# Shaping a minibinder against LolA

Let's begin with an arginine. It sits on a strand of our target, the outer membrane lipoprotein carrier protein LolA from Terasakiella, and brings a positive charge to a site rich in hydrophobic side chains. Facing it is a helical minibinder of 68 residues. Every structure and binding effect here is computed rather than measured.

The target: MRFLIIIAFLFMSSMTQAQERPIKLKENEALSGTFSQKRFLSGFDHPITSEGEFYFEKTKGLIWKTSSPFETELRINKTGMSQSVGGQATIEVSTSQFPALKTLHDVLSLSMQGQWGLLEEKFEAKLTPLETGWSLSFQAPKDAPFKSIYLKGAKHLKKLIIVKPEGDKDVINFNNQTVLQVE

The starting binder: MSVLEKIMYLNYFNGPGPGANASDPEVKEKYIKEYEELIEELEKEEKTEDVENKIKFLKVVIKLIKEQ

Predicted structure:
């Protein structure tokens, strides 16, 4: 009986940790990288593919530049969003006009900062350990423009999946990530 | 769902940017139709600078989709 208790305690201890820890951005650091995205539409066999670059700072937010199939720039922070298309037209949206933007900003900001514990707290979700890193998933509130979100990462965010209420899905892979100094 | 929320849904929560830039002709036609319907809805609203900017934005997106 004493031997079995010791084995159970050691076994429980060894199951508690993923081997890789997230890199947390310092106050004067930024994250840059590339992305590829597939959008799956109900009723169509082939996804829409797009690709580009991103740059994130804690204070200035996210810049998301699509280069293919054509050029767009999305800027998102805690107060709003702007999007330009082909350098010809811009739309601006505040979080007061569309509160779901704050949710999306928080998901992207905290995951890119490596603040996965804060994501657990904010969305009342639990990280799942994987062989190399971890995942997190949660369901959207009733009024959100998405049904569920899935995140996967190791040192950095690696994958984001957004499922929409009508069943369309975006799968975004992140690559070539570099931590930069910001003055 | 408001027109702003529909624009955000098509552009933001459907992925980065205009998101509708597929080489598949049926997908292009789907997105062009959806953007044209949003323009029709915006044309029913009071003409403000904000409404006019949204219409211009959607027209540019449609133009770029057609030029692929």

That arginine is LolA's R39, and the binder's N14 rests against it. Binder helix 1 also reaches LolA's M81, V93 and F98, helix 3 covers its L41, F44 and I48, and helix 4 lies along its stretch from Q83 to I91.

## Round 1: P18A

Against LolA, the P18A form is predicted to perform better than the starting design, so we keep it. In helix 2, the proline leans on LolA's F70, whereas alanine only grazes R39 and I48. Elsewhere, binder L10 gains a backbone hydrogen bond to R39. Perhaps removing the rigid ring lets the binder settle differently.

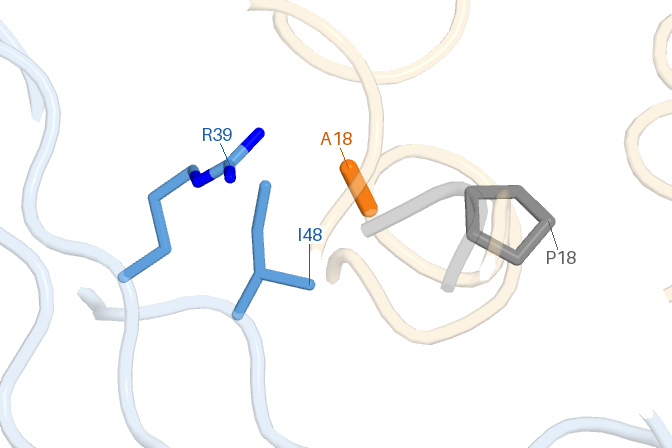
P18A near LolA's R39 and I48, with the old binder laid onto the new pose, the old side chain gray, the new one orange and target residues blue. Dashes in these pictures mark polar contacts in a single prediction; the discussion ignores those that don't recur across predictions.

## Round 2: Y12F and Q68N

In silico, the affinity of the Y12F and Q68N variant improves over the best design so far, and both changes stay. In helix 1, tyrosine skims LolA's polar Q37, R39 and D170. Phenylalanine meets L101 and L104 instead, with a backbone hydrogen bond to R39. The binder's last residue moves from LolA's F70 to P69. A ring without a hydroxyl plausibly suits those leucines, but we cannot divide the credit.

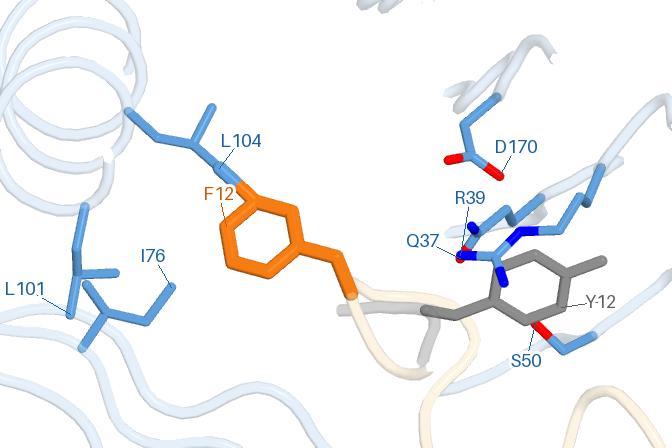
Y12F among LolA's Q37, R39, L101, L104 and D170.

## Round 3: M8N and K56F

Swapping in M8N and K56F is expected to leave us a weaker binder, so neither is kept. Methionine in helix 1 nestles against LolA's M81, V93 and F98, while the shorter, polar asparagine hardly reaches F98. In helix 4, lysine brushes LolA's Q88 and A89, but phenylalanine lands on F44, H46 and I48. The binder now sits differently, and either change could be responsible.

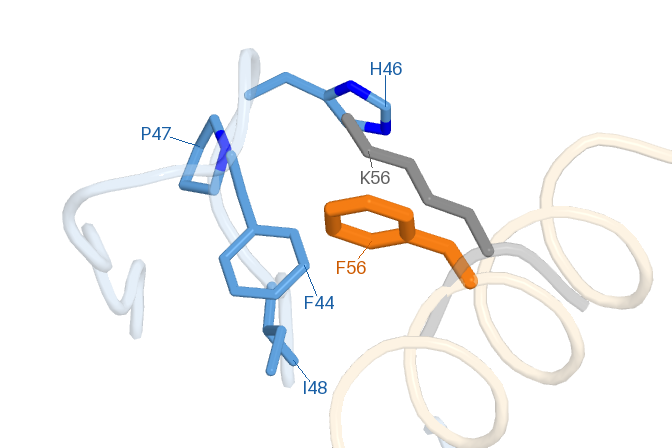
K56F beside LolA's F44, H46 and I48, with the old binder superposed on the new pose.

## Round 4: M8N, N53K and K56F

The thing to know about M8N, N53K and K56F together is that they weaken the predicted interaction. Binder positions 8 and 56 behave as we just saw, again in a different pose. Position 53, in helix 4, trades a faint touch on LolA's T90 for contact with T49 and a salt bridge to E51. That charge pair apparently cannot compensate, and we keep the round 2 design.

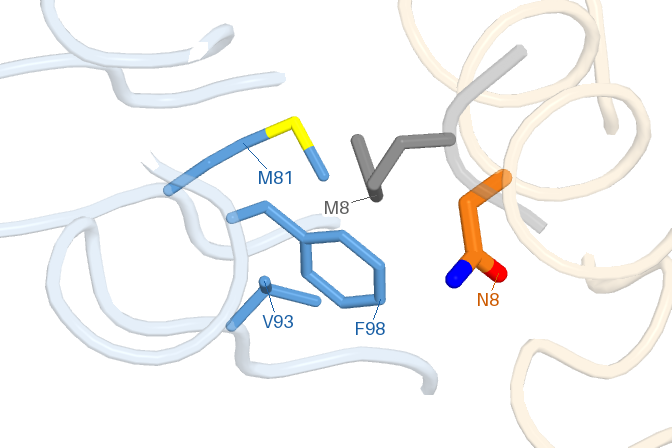
M8N with LolA's M81, V93 and F98.

## Round 5: N11V, F13I and N14E

The form carrying N11V, F13I and N14E is modelled to perform better than the best design so far, and these helix 1 changes go forward. Valine gives up a side-chain hydrogen bond to LolA's Q83 but retains the backbone bond and the packing. Position 13 leaves a hydrophobic cluster including LolA's W64 and L108 for P145, and position 14 leaves Q37 and S50 for R39. Both now make backbone hydrogen bonds to that arginine.

Glutamate's charge should suit R39, although LolA's negative D168 is also close. Meanwhile, binder F12 picks up LolA's L74 and M81. The gain belongs to the changes as a group.

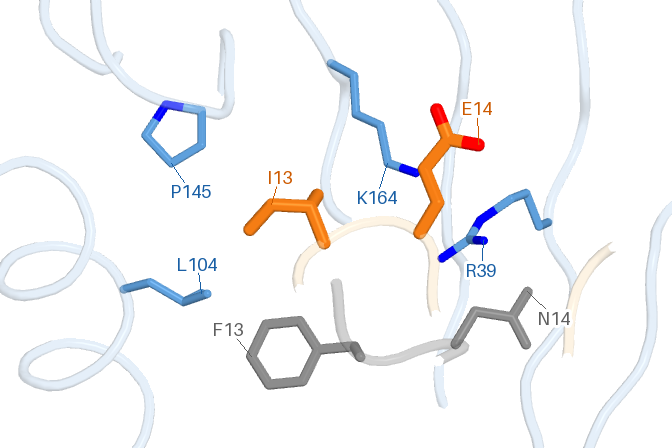
F13I and N14E near LolA's R39, L104, P145 and K164, with the old binder overlaid on the new pose.

## Round 6: K30R and F57I

With K30R and F57I, computed affinity is about level with the best design so far, which stays in place. In helix 3, arginine lies against LolA's F44 just as lysine does. In helix 4, isoleucine holds LolA's A89, T90 and I91 but lacks the ring's reach to Q83 and V85. New contacts from binder D24 and E26 to F44 may offset that loss.

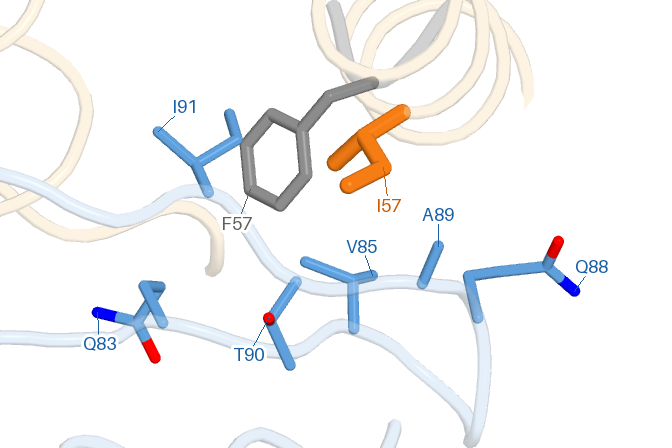
F57I against LolA's Q83, V85, A89, T90 and I91.

## Round 7: L4Q, V11W and A20V

Introducing L4Q, V11W and A20V is predicted to give a much weaker binder, and we drop them. Position 4 loses its slight touch on LolA's Q97, and position 20, in helix 2, keeps F70 but loses P69. Tryptophan reaches LolA's M81, I91 and V93, without valine's backbone bond to Q83. The pose shifts, and binder F12 loses L74, M81 and S82. The bulky tryptophan may be displacing its neighbour, though this round does not isolate it.

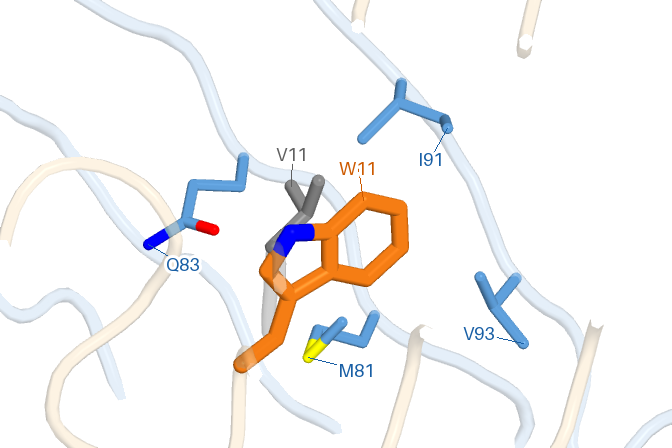
V11W among LolA's M81, Q83, I91 and V93.

## Round 8: P16N and F57V

What matters about P16N with F57V is that the pair greatly weakens the modelled interaction, so we discard it. Beforehand, the binder's loop proline rests on LolA's T72, Q83 and V85, and binder F57 also covers Q83 and V85. Both changes plausibly strip hydrophobic cover from that patch, but the variant cannot be placed reliably, so its contacts are unknown.

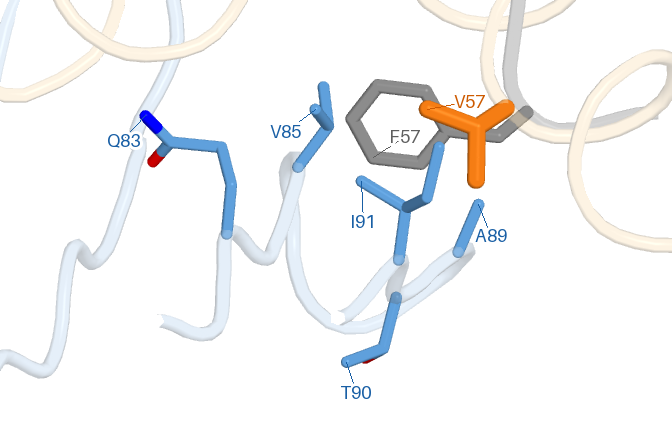
F57V by LolA's Q83, V85 and I91, with the variant laid onto the earlier design's pose.

## Round 9: M8N

Against the target, the M8N form is predicted to perform roughly on a par with the best design so far, which we retain. Methionine now contacts LolA's F98 and L101, and asparagine keeps only F98. Binder V11 gains LolA's I91, while binder I13 loses its backbone bond to R39. In this setting, a long hydrophobic side chain at position 8 seems dispensable.

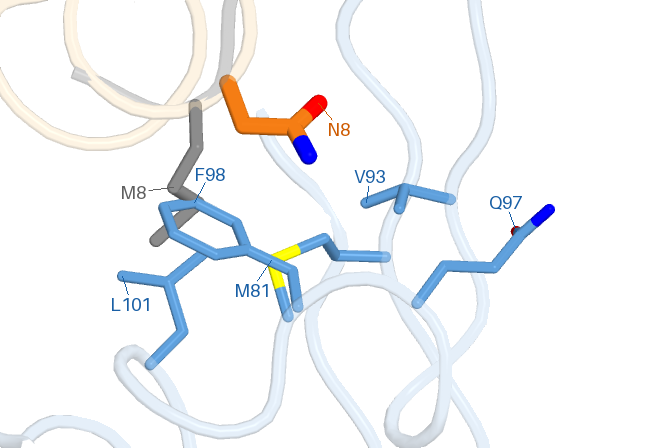
M8N near LolA's V93, F98 and L101.

## Round 10: Y9V and P16K

In silico, the affinity of the Y9V and P16K variant falls sharply, and we set it aside. Tyrosine in helix 1 had been lying against LolA's P145, and proline against T72, Q83 and V85. No trustworthy pose emerges afterwards. Valine may be too short, or lysine may bring charge and flexibility where a compact ring fits.

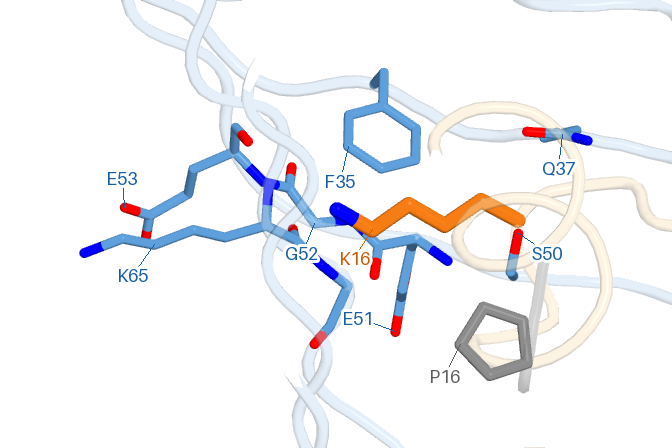
P16K near LolA's F35, Q37, S50 and T66, with the variant placed in the earlier design's pose.

## Round 11: Y31H and F57M

Swapping in Y31H and F57M is expected to leave the binder far weaker, so neither goes forward. We lose the helix 3 tyrosine that meets LolA's I48 and the helix 4 ring that spans Q83 to I91. Histidine is more polar and methionine more flexible, so either might pack less well, but the placement is too uncertain to tell.

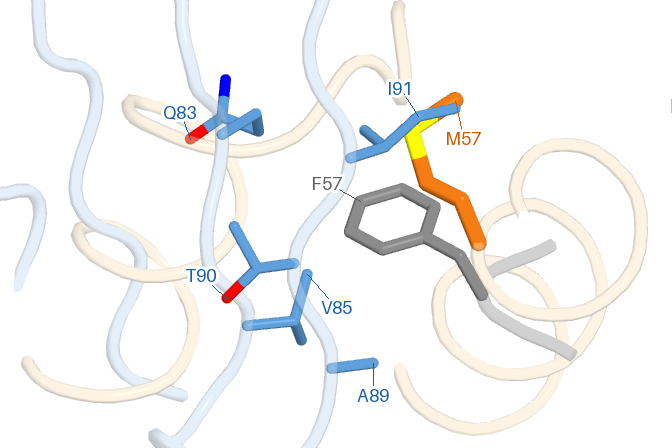
F57M with LolA's Q83, V85, A89 and I91, shown in the earlier design's pose.

## Round 12: K56F

The thing to know about K56F alone is that it severely weakens the predicted interaction, and lysine stays. That lysine has no lasting contact with LolA, yet phenylalanine again finds F44, H46 and I48 in a different pose. An exposed ring may encourage a competing, poorer arrangement, which could also explain rounds 3 and 4.

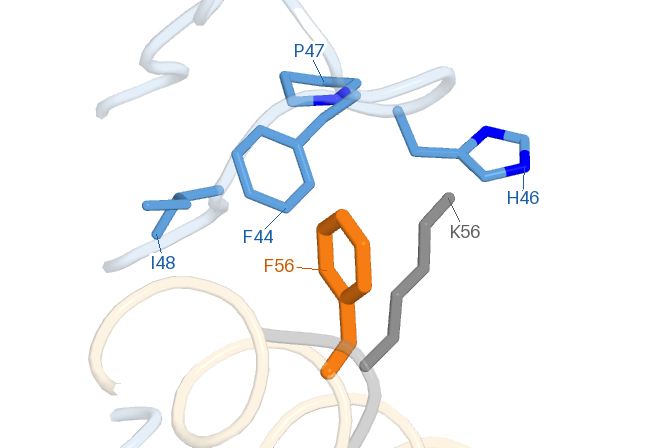
K56F alongside LolA's F44, H46, P47 and I48, with the old binder laid onto the new pose.

## Round 13: F12K and G17T

The F12K and G17T form is computed to perform far worse than the best design so far, and we leave it behind. Binder F12 occupies a pocket lined by LolA's L74, M81, I91 and V93. Lysine forfeits that packing and puts positive charge near R39. Threonine in helix 2, like glycine, only skims LolA's F70 and T72, adding a brush with V85. The pose shifts, and backbone bonds from binder V11 and E14 disappear. Lost burial and charge repulsion are the likely causes.

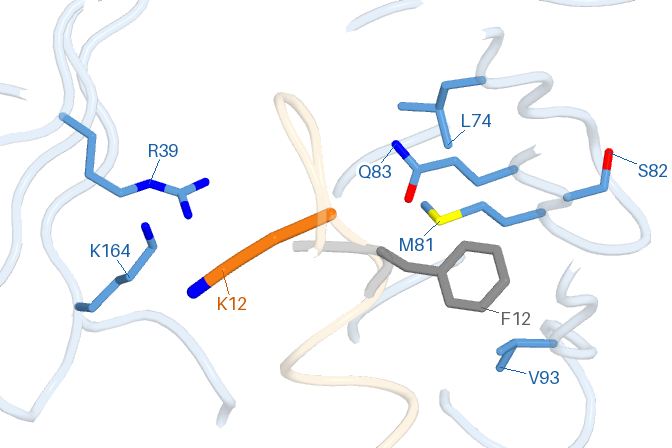
F12K among LolA's R39, L74, M81, Q83 and V93.

## Round 14: F12H

With F12H, computed affinity declines steeply, so phenylalanine remains. There is no dependable pose to inspect, but this single change isolates position 12. A ring alone is apparently insufficient: the pocket around LolA's L74, M81 and V93 seems to need a hydrophobic one.

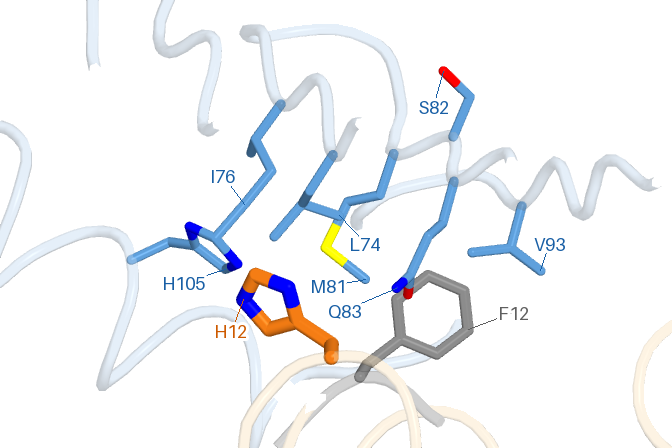
F12H near LolA's L74, I76, M81 and V93, with the variant superposed on the earlier design's pose.

## Round 15: F57H

Putting in F57H is predicted to make a weaker binder, and we pass on it. Histidine still lies against LolA's Q83, V85 and I91, and it hydrogen bonds to Q83 and the backbone of A89. However, phenylalanine's packing against A89 and T90 is gone. The new bonds may not repay the cost of taking a polar ring out of water.

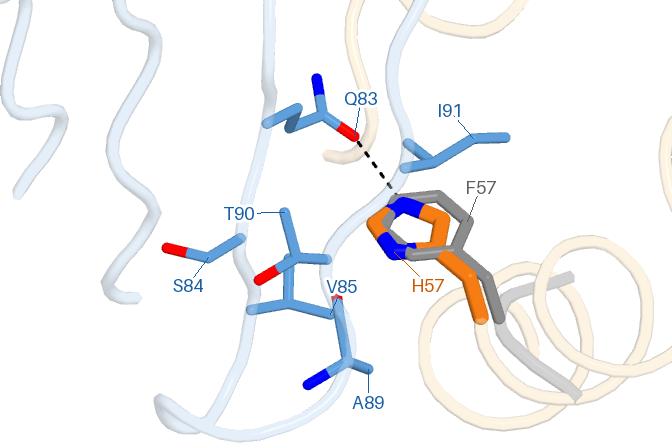
F57H against LolA's Q83, S84, V85, A89 and I91.

## Round 16: M8N and I62V

The point about M8N with I62V is that the pair strengthens the predicted interaction, and we keep both. Position 8 exchanges LolA's L101 for V93 while holding F98. Binder I13 picks up L101, and binder E14 no longer sits close to LolA's D168. Since M8N alone is about neutral, I62V appears to matter, at least in this pairing. Yet neither residue at this helix 4 position steadily touches LolA, so direct contacts do not explain its effect.

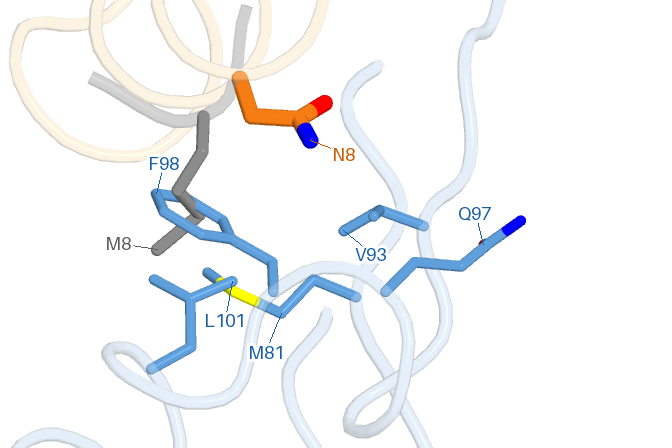
M8N beside LolA's M81, V93, Q97, F98 and L101.

## What LolA wants from a binder

The round 16 design is our overall best, predicted to bind far better than the start, with a confidently modelled interface. It carries M8N, N11V, Y12F, F13I, N14E, P18A, I62V and Q68N.

Its sequence: MSVLEKINYLVFIEGPGAGANASDPEVKEKYIKEYEELIEELEKEEKTEDVENKIKFLKVVVKLIKEN

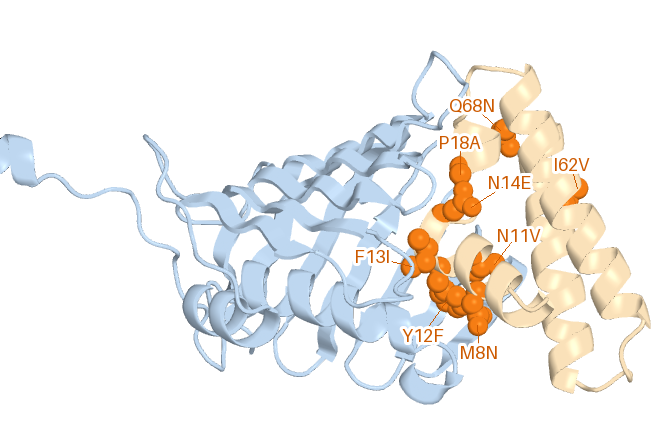
The final complex, with LolA pale blue, the binder pale orange and side chains that differ from the start as orange spheres.

The predictions favor phenylalanine at binder position 12, buried among LolA's L74, M81, I91, V93 and L101. Around it, they favor a compact V11 with a backbone bond to LolA's Q83, and backbone bonds from I13 and E14 to LolA's R39, where the glutamate also forms a salt bridge.

Over LolA's Q83 and V85, they favor proline at binder position 16 and phenylalanine at 57, although proline is only ever replaced alongside other changes, and isoleucine at 57 is tolerated together with K30R. Binder V27 and Y31 supply hydrophobic cover around LolA's I48, while position 8 can be polar.

They argue against charged or polar side chains at 12, histidine at 57, phenylalanine at 56 and, more tentatively, bulk at 11. Above all, they favor preserving the pocket packing and its neighbouring backbone bonds over adding contacts that pull the binder away from them.